How does a small helical protein hold on to a surface where greasy side chains lie among charges and exposed loop backbone? It has to cover the nonpolar parts while giving the polar groups something in return for the water they lose. That is the problem posed by small ribosomal subunit protein uS8 from Katanobacteria, our target for a 77-residue minibinder.

The target: MNTDSISDMLTRIRNAQSRKSGFVEMPYSKLKEEIAKLIVQTGFASDVKVFKAKDSKFKGMSISLKYNELMEPAISKIERVSKSSLRKYFGAKDLKPIIAGLGVEVISTSRGIMTANEARKKHLGGEVICRFY

The starting binder: NREQYIRARWNYTNTRDKLRGMYRYRKRVLEDLLEEEGEEAHAKIRADLREEKRLYEENMALAEEIYQRRLREIAAQ

Modelled complex:
């Protein structure tokens, strides 16, 4: 796999949702675990677990995904943040900005992975990694 | 007509889950800052806590209003 393991993580989540899978598995890393915990803590997924495959030295991780009765996923969009400027998800002028305002930007800082909101409150700079809505 | 009710309920409960999760997360961040920062920062942090609670309560009420309005629209079809 290439060196951008975060892009791989996000692609696995998108593909699992496309297949309506109840969970998505990926190779473990501390970075991915921290991102997954934010996804769970903010209500976009139901759980994250770390496991060790039988007879393997390598750990894996699993994120439990959420769907409605029509199999529509709780995560509407996940994007790997590129050089482009940050976009608001407040596209419409009506009541939809509540949902768009719940978008989460994930920042890698010197003190770890956190949301953009937390980084601002702690006066930390960092690299925006991804956004989910 | 059944699918519309299912989707309306999902949109409502999913939005509420996200509002709750985001509020709990942001509250925890501010409470941690309250423990870390000196007294001179406490008034601002407490004001931020009050504002987060106000926004949360306002958005929860709005989410319910949107849901009830959608239910009335479906019933009128």
């Amino acid at each position: 796999m290439n060196t951008d393991s975060i892009s791989d993580m996000l692609t696995r989540i998108r593909n699992a949702q496309s297949r309506k899978s109840g969970f998505v598995e990926m190779p473990y890393s501390k970075l991915k675990e921290e991102i997954a915990k934010l996804i769970v803590q903010t209500g976009f997924a139901s759980d994250v677990k770390v496991f060790k495959a039988k007879d393997s030295k390598f750990k894996g991780m699993s994120i439990s995904l959420k769907y409605n009765e029509l199999m529509e996923p709780a995560i509407s969009k996940i994007e790997r943040v590129s050089k482009s400027s940050l976009r608001k998800y407040f596209g419409a002028k009506d009541l939809k900005p509540i949902i768009a305002g719940l978008g989460v930007e994930v920042i890698s800082t010197s003190r770890g992975i956190m949301t953009a909101n937390e980084a601002r409150k702690k006066h930390l700079g960092g690299e925006v990694i991804c956004r989910f809505y | 007509n059944r699918e519309q009710y299912i989707r309306a309920r999902w949109n409502y409960t999913n939005t509420r889950d996200k509002l709750r999760g985001m509020y709990r997360y942001r509250k925890r961040v501010l409470e941690d800052l309250l423990e870390e920062e000196g007294e001179e920062a406490h008034a601002k942090i407490r004001a931020d806590l009050r504002e987060e609670k106000r926004l949360y309560e306002e958005n929860m009420a709005l989410a319910e209003e949107i849901y009830q309005r959608r239910l009335r629209e479906i019933a009128a079809q």

Every structure and effect on binding here comes from computation, not experiment. Each mutant is made from the running best, initially the starting binder, and compared with it.

Does changing the binder's Ile6 to Gln and Lys18 to His make it bind better or worse? Worse; predicted binding drops. Both sit on the first helix, where Ile6 rests against target Leu70, and Lys18 lies on target Phe44 and Leu102 while hydrogen bonding to the backbone of Ala74. The mutant cannot be placed reliably, so we cannot tell whether glutamine's polarity or histidine's shorter reach is responsible.

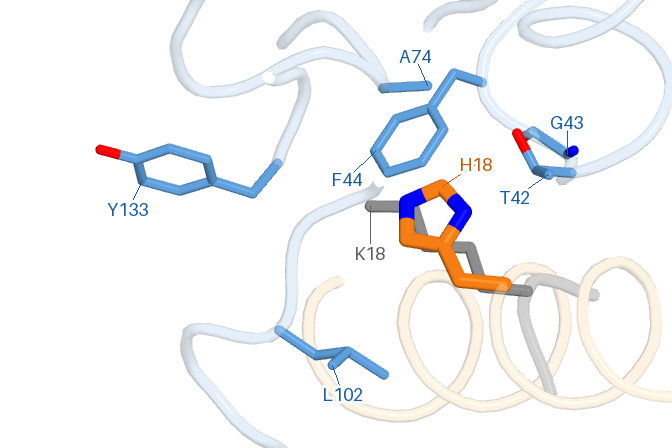
Lys18 to His near target Phe44, Ala74 and Leu102, with the old side chain gray, the new one orange and target residues blue. Throughout, dashed lines are the polar contacts of just the one model drawn; the description keeps to bonds found in a majority of the models.

Is Tyr25 to Phe, together with Leu33 to Ala, a good idea for binding? A bad one, by prediction. Tyr25 nestles against target Leu38, Gln41 and Thr115 and hydrogen bonds to Glu118, while binder Leu33 touches target Lys121. Phenylalanine lacks the hydroxyl and alanine most of leucine's bulk. Either loss could matter, and there is no dependable structure to consult.

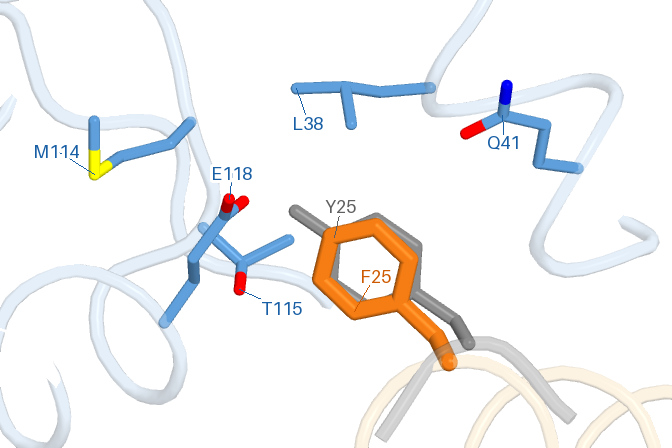
Tyr25 to Phe among target Leu38, Gln41, Thr115 and Glu118.

What is the impact of binder Ile66 to Leu? Computed binding strength is about the same. This second-helix isoleucine only grazes target Ile98, and leucine makes no lasting contact, so there seems little at stake. We keep the starting binder.

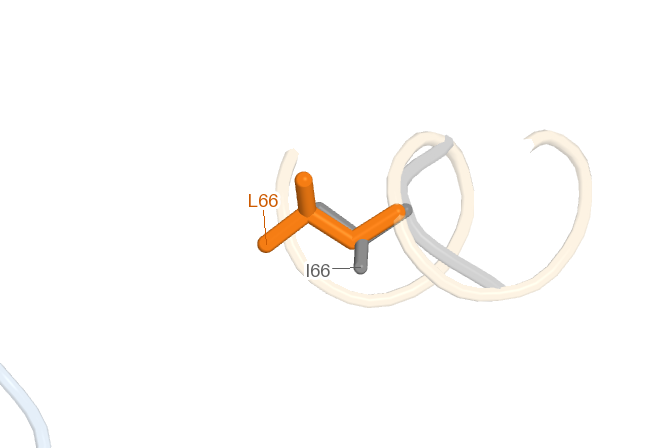
Ile66 to Leu, with the old binder laid onto the new pose and no target residue close enough to draw.

Would Arg7 to Tyr hurt the binder's grip? Yes, it is expected to weaken binding. Arg7 forms a salt bridge with Glu72 in a target loop. The mutant's placement is uncertain, but a neutral ring cannot supply that charge pairing, which is a plausible cause.

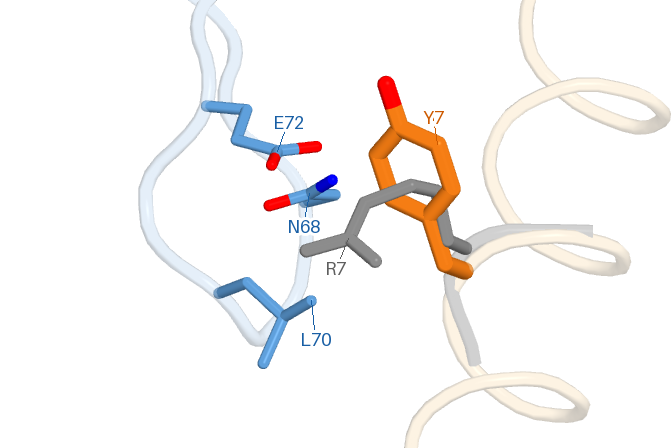
Arg7 to Tyr, laid onto the earlier design's pose beside target Asn68, Leu70 and Glu72.

What do Met22 to Gln and Arg46 to Tyr do to affinity? They raise predicted affinity, and this mutant becomes the running best. Met22, midway along the first helix, touches target Thr42, Leu102 and Val104; glutamine keeps Thr42 and Val104, and binder Arg7 now also presses against target Glu72. Position 46, on the second helix, has no stable contact before or after. An amide may suit the partly polar surroundings of position 22, but we cannot credit either mutation alone.

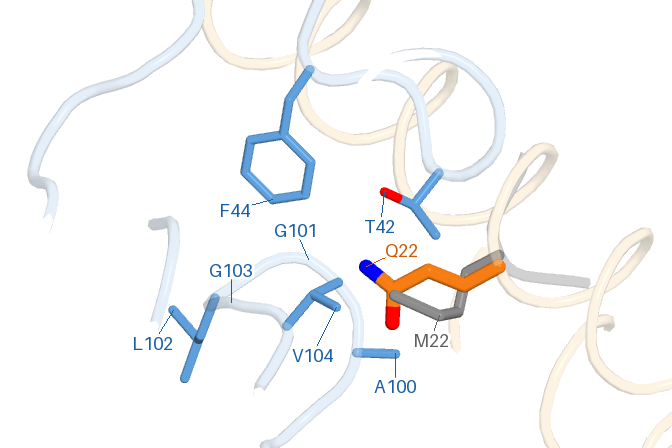
Met22 to Gln beside target Thr42, Leu102 and Val104.

Could Asn14 to Trp with Leu33 to Thr weaken the interaction? Yes, the predicted loss is large. Asn14 sits against target Ala74 and hydrogen bonds to its backbone, whereas binder Leu33 now just brushes target Lys121 and Lys122. A bulky indole may not fit where the small amide does, though with paired mutations and no trustworthy pose that remains a guess.

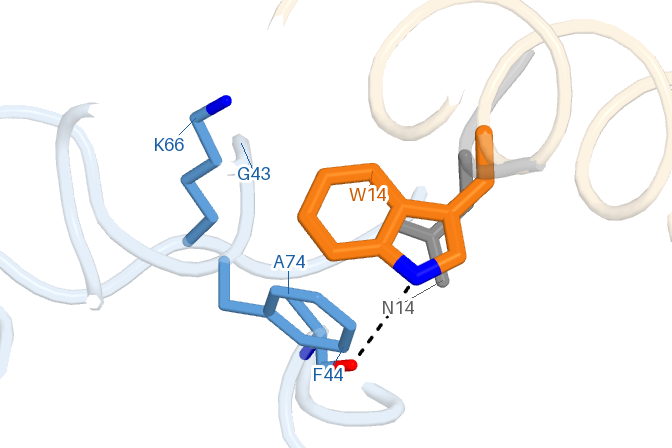
Asn14 to Trp near target Phe44, Lys66 and Ala74.

Should we expect better or worse binding from Asp32 to Glu? Neither; the prediction is about the same. Aspartate has no regular partner on the target, and the longer glutamate comes near the like charge of target Glu118, apparently at little cost. Asp32 stays.

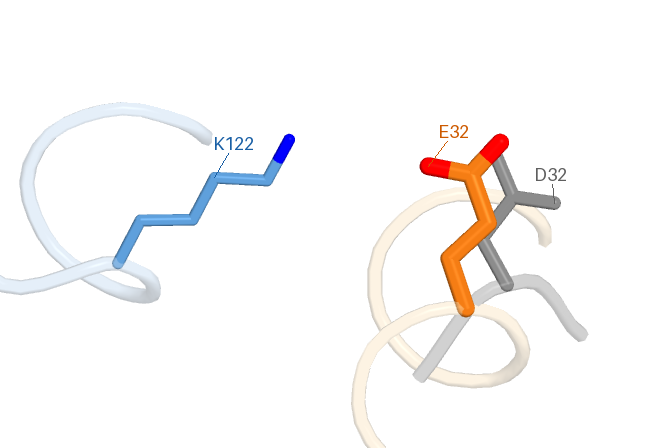
Asp32 to Glu, shown with target Lys122.

How about Lys18 to Thr plus Gln22 to Thr: good idea or bad? Bad; modelled binding drops sharply. In the running best, Lys18 reaches target Phe44 and the Ala74 backbone, and binder Gln22 meets target Thr42 and Val104. No convincing arrangement emerges for the mutant. Threonine is short and branches near the backbone, so it may both miss these partners and strain the helix.

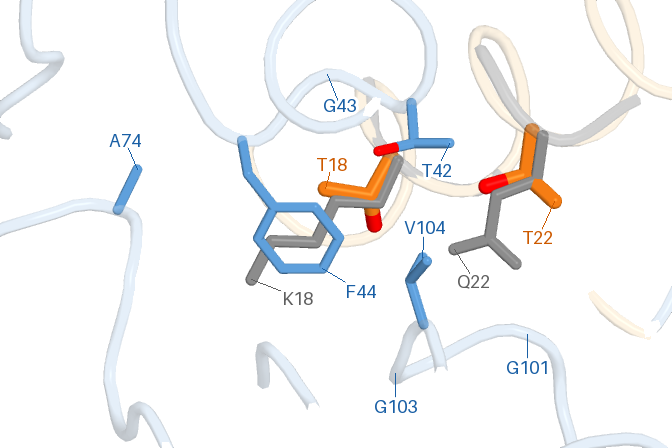
Lys18 to Thr and Gln22 to Thr, with target Thr42, Phe44, Ala74 and Val104.

How do Ile6 to Met and Leu19 to Phe affect binding strength? It is predicted to decrease. Ile6 leans on target Leu70, while binder Leu19 has no persistent contact in the running best. Both replacements remain hydrophobic, which hints that shape matters, but the mutant's position is too uncertain to show where.

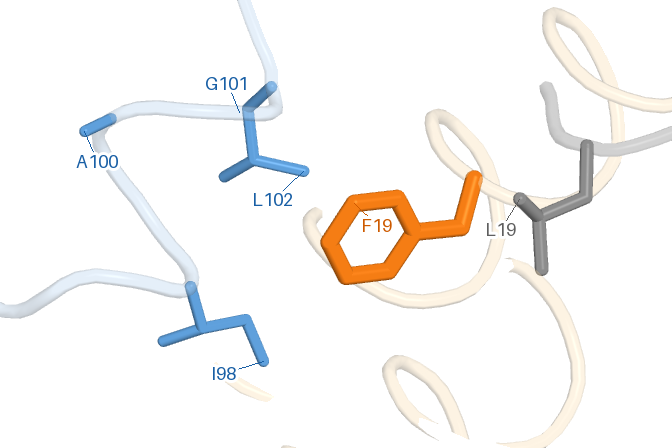
Leu19 to Phe near target Ile98 and Leu102.

Would Gln22 to Tyr loosen the binder's hold? Yes, computed binding is far weaker. Glutamine fits against target Thr42 and Val104, and the tyrosine mutant finds no reliable way to sit. A large, rigid ring is perhaps more than this spot can accommodate.

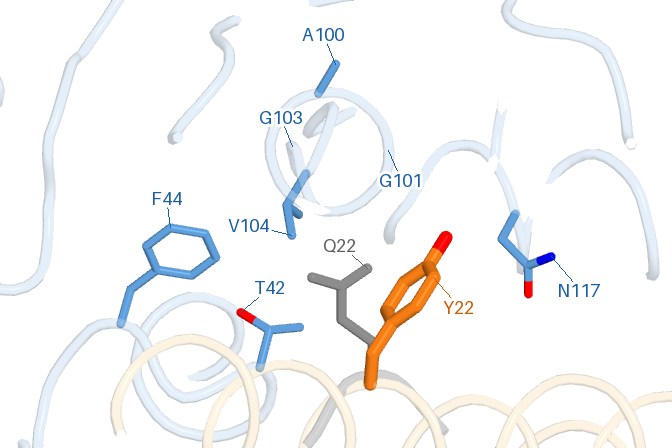
Gln22 to Tyr among target Thr42, Phe44 and Val104.

What happens to affinity with Arg26 to Ile? It rises greatly in the prediction, and we carry this mutant forward as the running best. Arginine touches only target Asn117, whereas isoleucine, from the same place on the first helix, lies against Asn117, Glu118 and Lys121. Binder Leu33 gains contact with target Lys122, binder Glu52 gains a hydrogen bond to target Asn117, and binder Asp48 trades its salt bridge with target Lys121 for packing. Remember that charged side chains have hydrocarbon stems. Isoleucine probably covers those stems, while also removing a positive charge near the target's lysines.

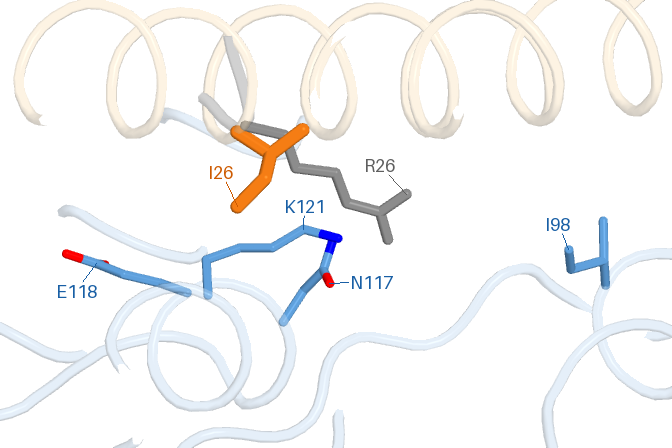
Arg26 to Ile with target Asn117, Glu118 and Lys121.

Could Gln22 to Ile weaken the interaction? Yes, it is predicted to. Isoleucine keeps target Thr42 and Val104 and adds Leu102, but far along the helix binder Glu3 loses touch with target Leu70. More local hydrophobic contact is no guarantee of improvement; the branched side chain may alter how the helix lies.

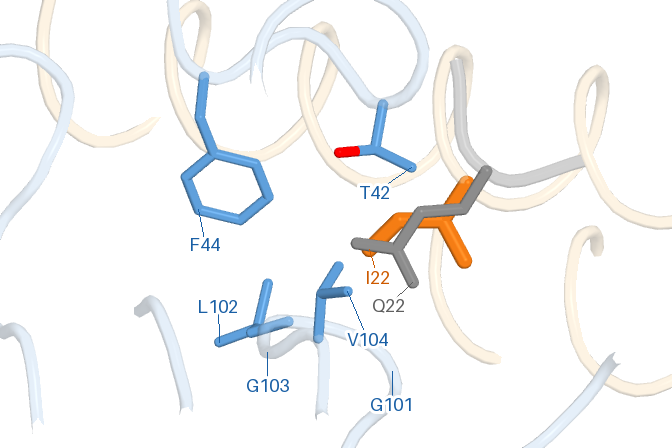
Gln22 to Ile beside target Thr42, Leu102 and Val104.

On the present running best, does Arg7 to Tyr bind better or worse? Far worse, by prediction. Arginine lies against target Leu70 and Glu72 and pairs with the latter's charge, while tyrosine holds on to nothing. Binder Trp10 shifts from target Tyr67 to Glu72, binder Glu3 leaves target Leu70, and binder Asn14 loses its hydrogen bond to target Ala74. The arginine seems to keep this whole end of the helix in register.

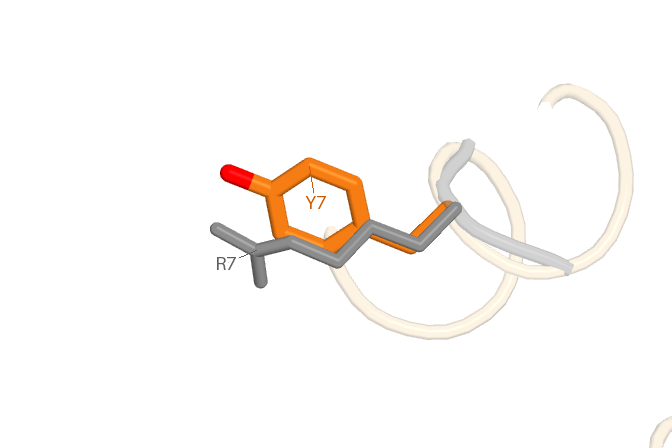
Arg7 to Tyr, with the old binder laid onto the new pose and no target residue near enough to show.

Is it a good idea to combine Glu3 to Tyr with Asp48 to Ile? No, expected affinity falls steeply. Each new side chain keeps its predecessor's partner, target Leu70 and Lys121 respectively. Binder Lys18 gains a hydrogen bond to the backbone of target Tyr133, but binder Glu52 loses its bond to target Asn117. Removing negative charge near Lys121 may contribute, although the two mutations cannot be separated.

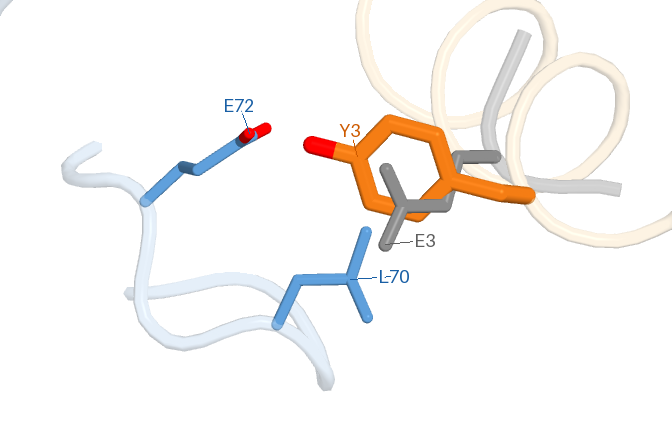
Glu3 to Tyr near target Leu70 and Glu72.

What is the effect of changing the binder's Lys18 to Ala and Ile66 to Leu? Predicted binding strength decreases greatly. Alanine still touches target Phe44, but its methyl cannot hydrogen bond to the Ala74 backbone; the leucine merely skims target Ile98. Packing is also lost between binder Arg7 and target Glu72, and between binder Asp48 and target Lys121. Since Ile66 to Leu alone makes little difference to the starting binder, the missing lysine is the likelier cause.

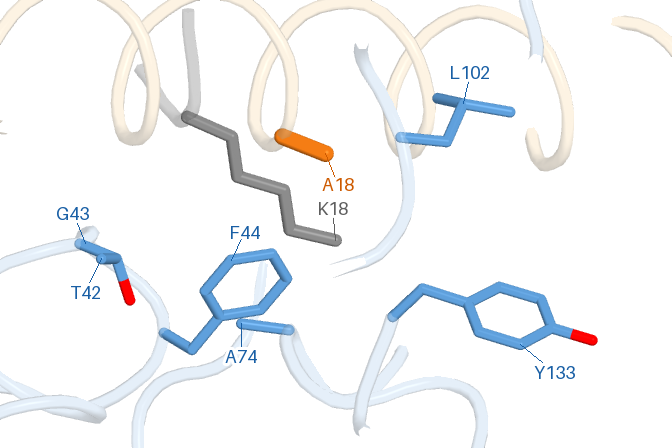
Lys18 to Ala with target Phe44, Ala74 and Tyr133.

Would Asn14 to Met cost the binder some grip? Yes, modelled binding weakens. Methionine touches target Lys66 and Ala74 but gives up the backbone hydrogen bond, and binder Asp17 loses its salt bridge to target Lys66. The added nonpolar contact apparently does not repay those polar losses.

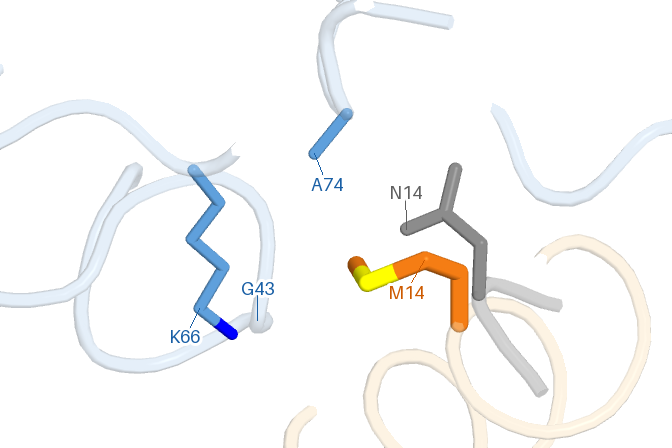
Asn14 to Met beside target Lys66 and Ala74.

What do Asn14 to Glu and Gln22 to Glu do to affinity? They lower predicted affinity by a wide margin. The binder adopts a different pose: position 14 loses target Ala74 and finds no stable replacement, while position 22 leaves target Thr42 and Val104 to touch Ile98 and hydrogen bond to its backbone. Unlike amides, charged carboxylates cannot donate hydrogen bonds and are very costly to bury, which may explain the move.

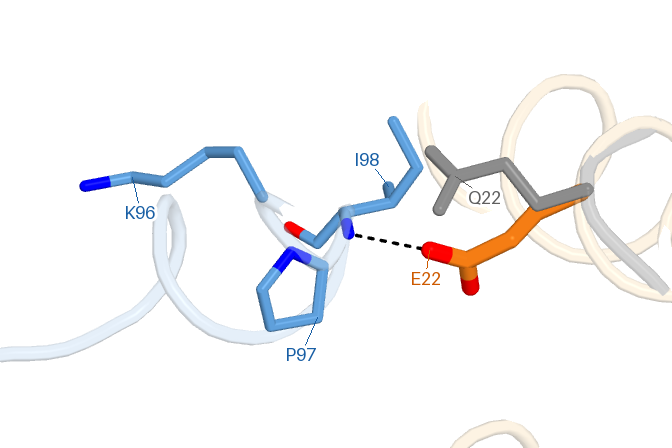
Gln22 to Glu, with the old binder laid onto the new pose near target Lys96, Pro97 and Ile98.

Could Asn14 to His weaken the interaction? Yes, that is the predicted result. Histidine preserves both the contact with target Ala74 and the bond to its backbone. However, binder Lys18 loses its own bond to that backbone and now touches target Gly43, and binder Arg7 no longer lies against target Leu70 and Glu72. The larger ring seems to keep its bond at its neighbours' expense.

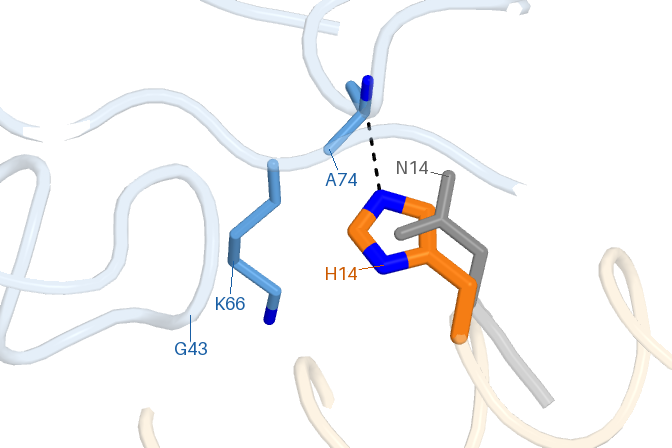
Asn14 to His with target Gly43, Lys66 and Ala74.

The best design overall carries Met22 to Gln, Arg26 to Ile and Arg46 to Tyr. It is predicted to bind far better than the start, and its interface is modelled with confidence.

Its sequence: NREQYIRARWNYTNTRDKLRGQYRYIKRVLEDLLEEEGEEAHAKIYADLREEKRLYEENMALAEEIYQRRLREIAAQ

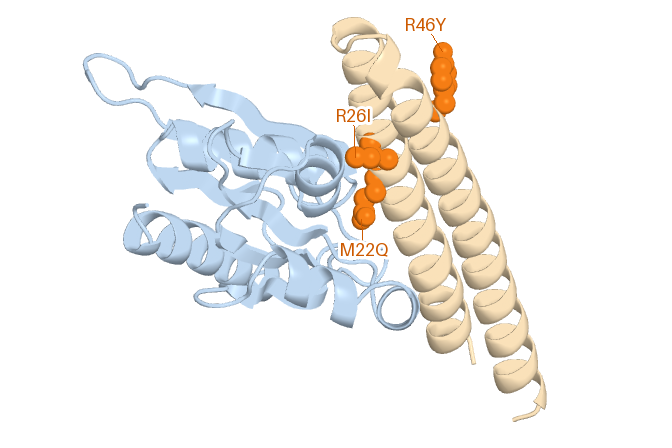
The whole final complex, with the target pale blue, the binder pale orange and side chains that differ from the start as orange spheres.

So what does this target want? The predictions favor a long first helix whose chemistry changes along its length. Facing the target's loops, they favor a positive Arg7 for target Glu72, a compact Asn14 amide for the backbone of target Ala74, and a long Lys18 that reaches the same backbone while lying on Phe44. The binder's Ile6 and Trp10 add packing, and its Asp17 pairs with target Lys66. In the middle, neutral, unbranched Gln22 fares best against target Thr42 and Val104.

Farther along, the clearest gain comes from hydrophobic Ile26 against target Asn117, Glu118 and Lys121. Around it, binder Tyr25 hydrogen bonds to target Glu118, and the second helix's acidic Asp48 and Glu52 meet target Lys121, though none of these is tested alone.

The predictions argue against tyrosine at binder positions 7 and 22, isoleucine at 22, larger side chains at 14 and, less directly, shorter ones at 18. They favor covering the stems of the target's charged residues while leaving the polar bonds to its loops intact.